Designing a minibinder against an Alteromonadales PWWP domain-containing protein

Target sequence: MAFVLKKENTVWWPVTIKMPTDGGELQDVKCQAKFKILTTDEYEALKKVSDIEFLCAVVVDFGGDIKDEAGLAIPCNEKTKHRLFKSAGYVRLGFVAAYHEAAGGYREKN

Starting binder sequence: DDDDDDSAEEKRARVDRLTDQLISDYYDFYGKNRHRFPSFGPDGPDESPRENRRAFAYLQRLYDEYGREIARILAQ

Co-folded model of the target and the binder:
Amino acid sequence: MAFVLKKENTVWWPVTIKMPTDGGELQDVKCQAKFKILTTDEYEALKKVSDIEFLCAVVVDFGGDIKDEAGLAIPCNEKTKHRLFKSAGYVRLGFVAAYHEAAGGYREKN
Amino acid sequence: DDDDDDSAEEKRARVDRLTDQLISDYYDFYGKNRHRFPSFGPDGPDESPRENRRAFAYLQRLYDEYGREIARILAQ
């Protein structure tokens, strides 16, 4: 009996980041990222490390709408992922929420 | 008496704690309810997609509530 090897399970998914602005008002910043959907064993192992390491493992590409302060698109590599996810907790949370939406297969269409 | 650096540090610490808690809540909720959520792929019959939407609506409410709490802290 042979197992059919599954292709890498990845999906482009919307990310909404709730970004603080001056005056205490939040702005929804919308972008896209490509997520690798983990198996249960991978999920459990990675979430025990840290949310930064979890996100670095599951985010495999950035949409062109993810930009730095100068307006330049951020490439998706290990250095830039760590910098992005260390920058603010609200950034990490936005990606965590999006990952779980993608992993659950839930996304309401516009 | 008031020190902007101390106040900003206290706000940041409160924000970090709430952020970590909500991330933990996401992991806990998903882990406890993953039998109701396919890992990835198309949903099953109609009832399954409806149940998944209801469960993720709860997570969306938690996320929206978090955003409002952070805004209140940062506006103080």

The target is a PWWP domain-containing protein from Alteromonadales, possibly a single domain of it. The site is largely helical. Target residues L93, V96, A97 and H100 form a mostly nonpolar strip, with Y43, F54 and the charged E44, K47, D51 and R92 nearby. The target's strand residues K18, P20 and L26 and its loop around Y106 extend this surface.

The 76-residue binder meets the site with two helices joined by a loop. Each variant is made from the working design, the best so far, and compared with it. All structures here are computed, so every effect on binding is a prediction rather than a measurement.

Q: Binder loop residue F40 only grazes target I37 and A103. What does F40→A do?

A: The variant is level with the start by the score and is not kept. The alanine skims target N9, I37, L38 and T39, while binder R53 and F56 lose contact with target Y106. The ring at position 40 seems to contribute little.

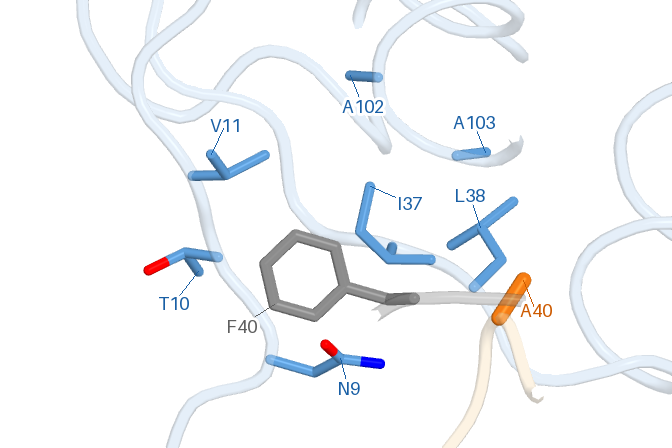
F40→A near target N9, I37, L38 and A103, with the old side chain gray, the new one orange and target residues blue. Only one of the repeated predictions is pictured each time, with dashes for its possible hydrogen bonds; the description keeps to bonds found in a majority of the models.

Q: Binder Y30 rests against target Y43 and H100, and binder R53, in the second helix, against target Y106. How do Y30→L and R53→P fare together?

A: They underperform badly in silico and are discarded. No reliable bound arrangement emerges. Proline may disrupt the second helix, although its effect cannot be separated from that of the leucine.

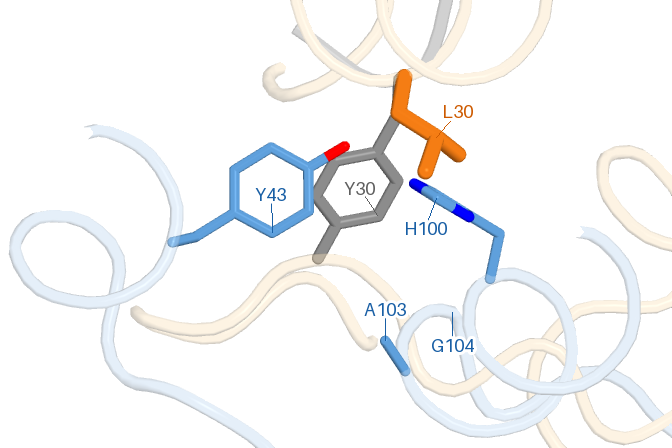
Y30→L, laid onto the earlier design's pose, near target Y43 and H100.

Q: In the first helix, binder L22 lies against target L93. What follows from L22→M?

A: The mutation is predicted to destabilize the complex greatly, so leucine stays. The binder cannot be placed with confidence, leaving no contacts to explain the drop. Perhaps branched leucine fits where the longer, more flexible methionine does not.

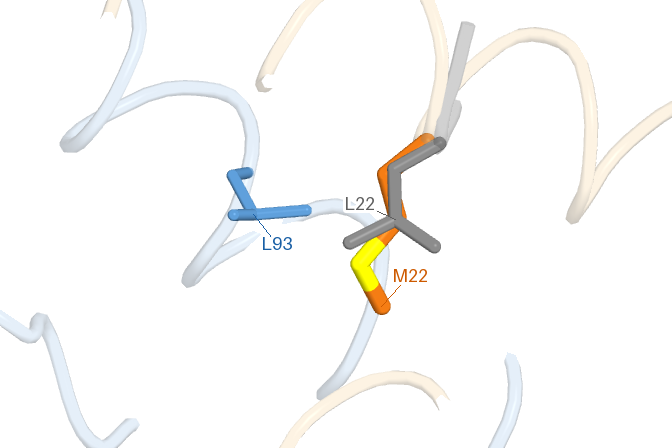
L22→M beside target L93.

Q: One turn along, binder Y26 spans target L93, V96, A97 and H100. What about Y26→M?

A: This variant is far inferior by the score and is dropped. Its placement is also uncertain, but a broad ring plausibly covers this strip better than a slender chain.

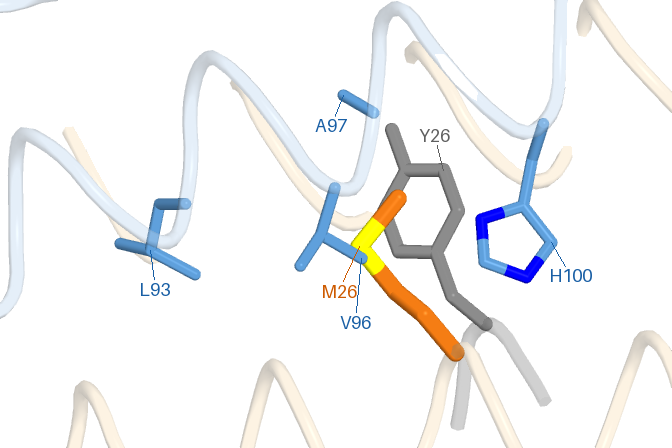
Y26→M with target L93, V96, A97 and H100.

Q: Binder R34, late in the first helix, makes glancing contact with target T40. How does R34→K compare?

A: It underperforms in silico, and arginine remains. The lysine meets target T40 and forms a salt bridge with E44, but binder Y26 loses target L93 and binder R53 loses target Y106. An exposed salt bridge competes with water and may be worth too little to offset changes elsewhere.

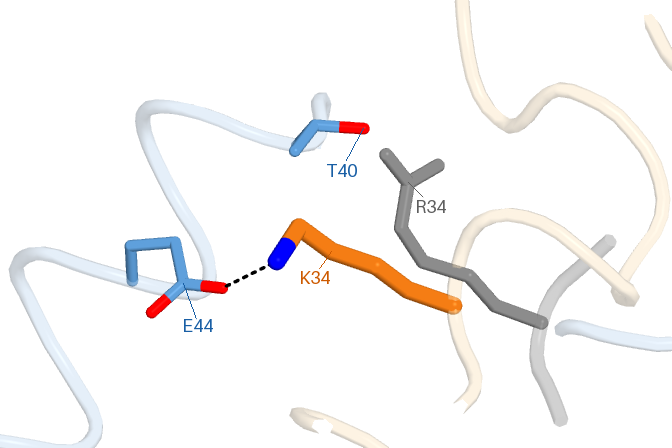
R34→K beside target T40 and E44.

Q: Binder G31, in the first helix, has no consistent contact with the target. What happens with G31→S?

A: The mutation is predicted to stabilize the complex and enters the working design. The serine hydrogen-bonds to target E44 and K47. Its hydroxyl can both donate and accept, which probably suits these oppositely charged neighbors, and replacing glycine may also steady the helix.

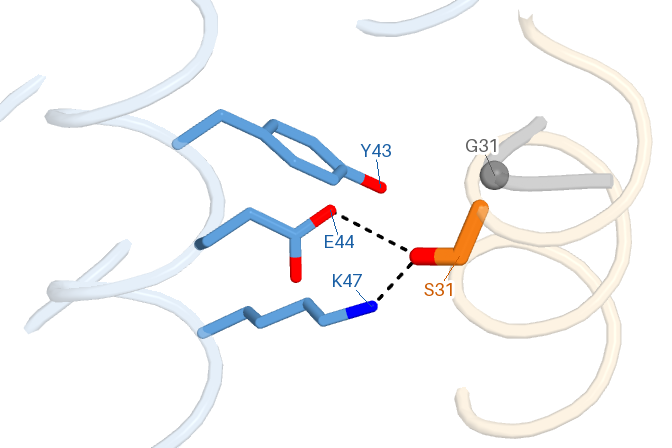
G31→S near target Y43, E44 and K47.

Q: Binder Y27 sits against target K47, F54 and H100, while binder G67, in the second helix, brushes target K18 and L26. What do Y27→F and G67→S bring?

A: The pair is superior by the score, and both are carried forward. F27 keeps the old contacts and adds target Y43 and V96, while S67 still only brushes its neighbors. Binder D20 gains a salt bridge with target R92, although binder Y26, Y63 and D64 lose links to target L93, T16 and K18, respectively. Shedding the hydroxyl may let the ring settle among nonpolar groups, but neither mutation is tested alone.

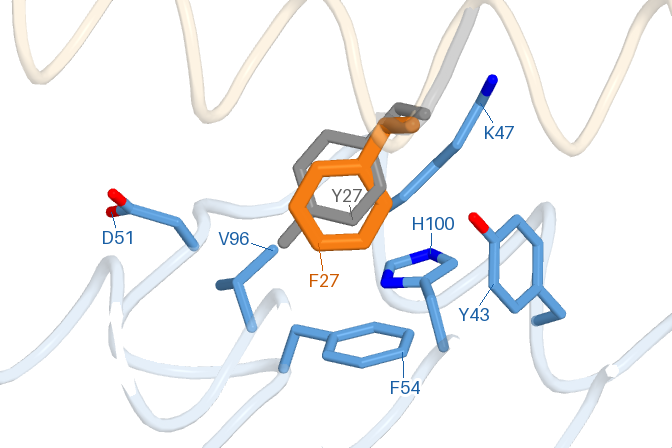
Y27→F among target Y43, K47, F54, V96 and H100.

Q: Binder F27 now touches target Y43, K47, F54, V96 and H100, and binder R34 leans on target T40. What is the effect of F27→A with R34→A?

A: The variant is inferior by the score and is set aside. A27 reaches only target K47, A34 has no lasting partner, and the binder shifts. Binder Y63 gains hydrogen bonds to the target backbone, while binder D20 loses its salt bridge and Y66 leaves target L93. An emptied pocket is a likely cause, though losing the arginine may contribute.

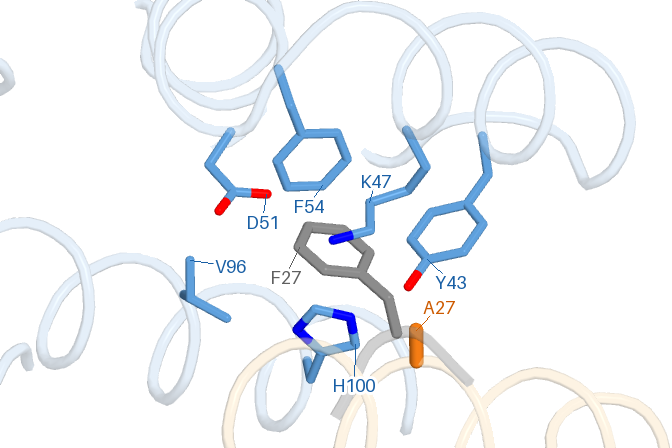
F27→A among target Y43, K47, F54, V96 and H100.

Q: Binder L22 contacts target L93, and binder Y26 covers target V96, A97 and H100. What comes of L22→D with Y26→K?

A: A large destabilization of the complex is predicted, and neither is kept. D22 still meets target L93, and K26 lies along L93, V96 and A97. The binder's loop gains contacts, but its I23 loses target V96. Burying charges against nonpolar side chains is probably costly, even though they still touch.

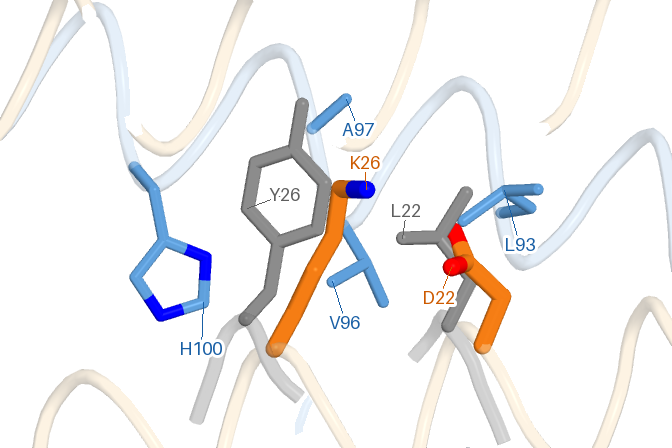
L22→D and Y26→K with target L93, V96, A97 and H100.

Q: Near the end of the second helix, binder L74 rests on target P20. How does L74→D fare?

A: The score is essentially unchanged, so the working design keeps leucine. The aspartate touches target G24 instead, and binder N52 gains a hydrogen bond to the backbone of target G104. This edge of the interface may be exposed enough to accommodate a charge.

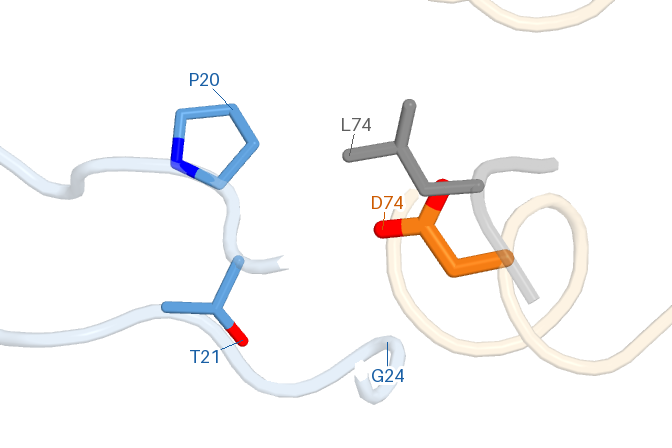
L74→D near target P20, T21 and G24.

Q: Binder I23, in the first helix, nestles among target D51, R92, L93 and V96. What does I23→Y do?

A: It underperforms by a wide margin in silico and is rejected. The tyrosine hydrogen-bonds to the backbone of target S50 and retains D51 and V96, but gives up R92 and L93. Binder Y66 also loses target L93. The ring seems too bulky for the space that isoleucine fills.

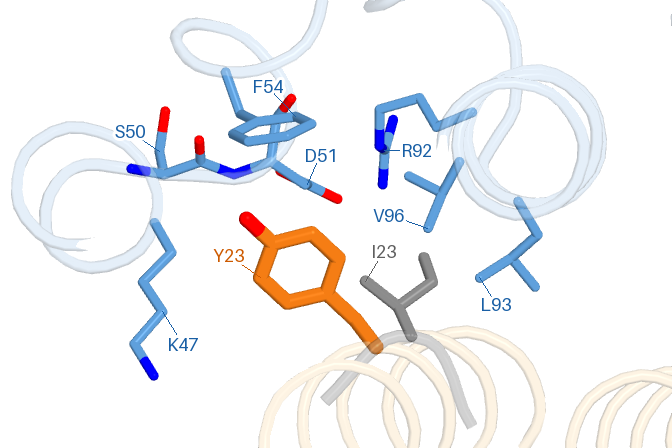
I23→Y among target S50, D51, R92, L93 and V96.

Q: Binder Y30 still lies against target Y43 and H100. What happens with Y30→H?

A: The two designs perform about equally in silico, and tyrosine stays. The histidine makes no persistent contact, and binder R34 loses target T40. The tyrosine's packing thus appears dispensable, which hints that proline was the larger problem in the earlier pairing of Y30→L with R53→P.

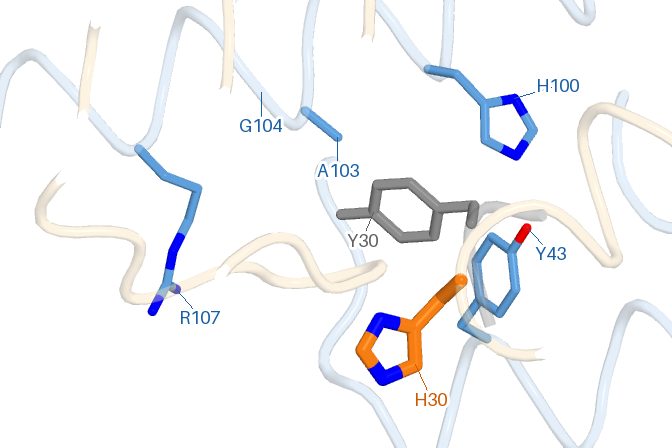
Y30→H near target Y43, H100 and A103.

Q: From the second helix, binder Y66 reaches target L93. How does Y66→L compare?

A: The mutation is predicted to destabilize the complex and is not adopted. The leucine finds no steady partner, and binder F27 loses target V96, despite new contacts from binder Y63, S67 and A71 to the target's strands. Leucine is probably too short to do the ring's job.

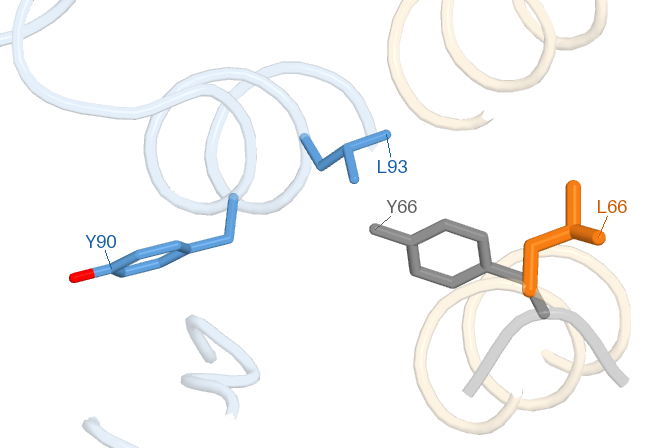
Y66→L near target Y90 and L93.

Q: Binder F40 now rests on target R107, and binder A75, near the chain's end, skims target G23 and G24. What do F40→V and A75→G do together?

A: They outperform the working design in silico, and both join it. V40 has no regular target contact, and G75 remains at the fringe. Elsewhere, binder Y30 and N52 gain hydrogen bonds to the backbone of target A103 and G104, respectively, and binder F56 gains contact with target H100. The benefit may come indirectly from a small adjustment in fit, and it cannot be assigned to either mutation.

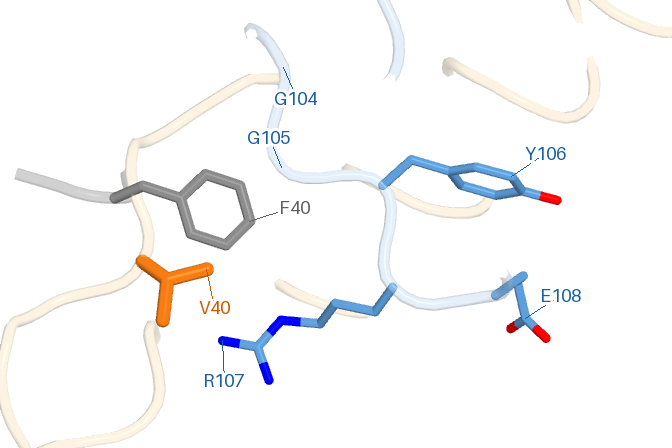
F40→V near target G104, Y106 and R107.

Q: Binder F56, in the second helix, lies against target H100, E101, G104 and Y106. What follows from F56→Y?

A: By the score this variant is inferior, so phenylalanine stays. The tyrosine keeps only target E101 and Y106, and binder Y30 loses its hydrogen bond to target A103. The added hydroxyl may push the ring out of a close fit.

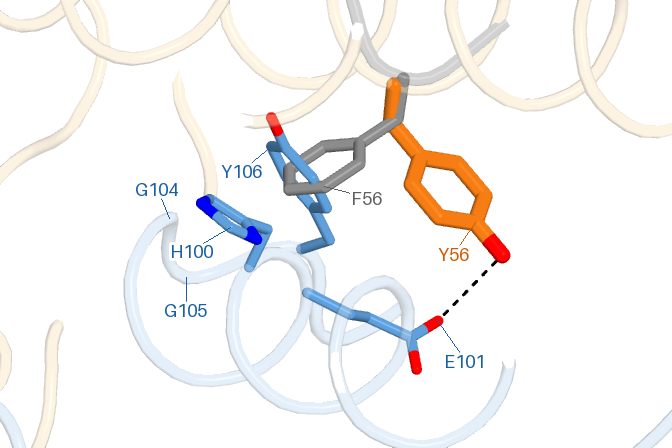
F56→Y among target H100, E101, G104 and Y106.

Q: Binder Y58 and Q60, also in the second helix, make no sustained contact with the target. What about Y58→E with Q60→R?

A: Predicted stability is about the same, and the working design stands. Neither new side chain engages the target, which probably explains why the charges are tolerated.

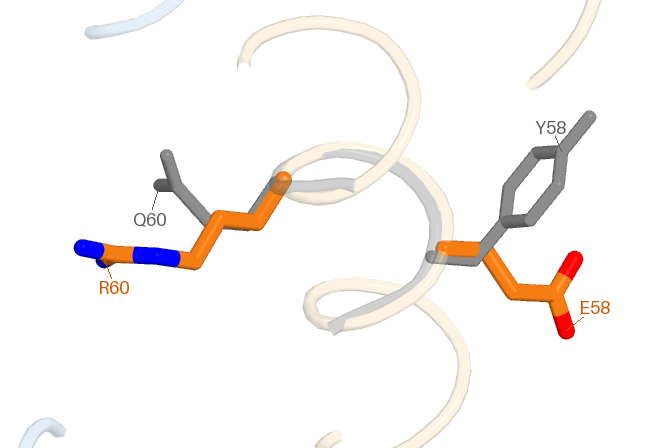
Y58→E and Q60→R, with no target residue close enough to be drawn.

The best design overall carries Y27→F, G31→S, F40→V, G67→S and A75→G. It is far superior to the start by the score, and its interface is predicted with confidence.

Final binder sequence: DDDDDDSAEEKRARVDRLTDQLISDYFDFYSKNRHRFPSVGPDGPDESPRENRRAFAYLQRLYDEYSREIARILGQ

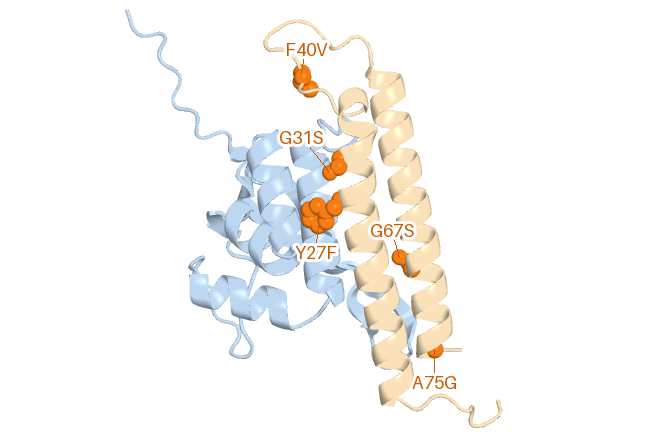
The final complex, with the target pale blue, the binder pale orange and side chains that differ from the start as orange spheres.

For this target, the predictions favor a closely fitted nonpolar face over target L93, V96, A97 and H100. The binder's first helix supplies much of it, with branched aliphatic side chains at L22 and I23 and aromatic rings at Y26 and F27, the latter also reaching target Y43 and F54. On the binder's second helix, they favor phenylalanine over tyrosine at position 56 and tyrosine over leucine at 66. Binder T19 and Y63 also touch the strip, though no variant tests them.

Around this core, the predictions favor a small hydroxyl at binder position 31, next to target E44 and K47. The best model also pairs binder D20 with target R92 and bonds binder Y30 and N52 to the target backbone. Binder positions 58, 60 and 74 appear to tolerate charge. The changes to avoid, as modelled, are methionine at binder position 22 or 26, charges at those two together, a bulky ring at 23, lysine at 34, alanines at both 27 and 34, and probably proline within the second helix. A new hydrogen bond or salt bridge is not by itself a predicted gain, so weigh it against any packing that is lost.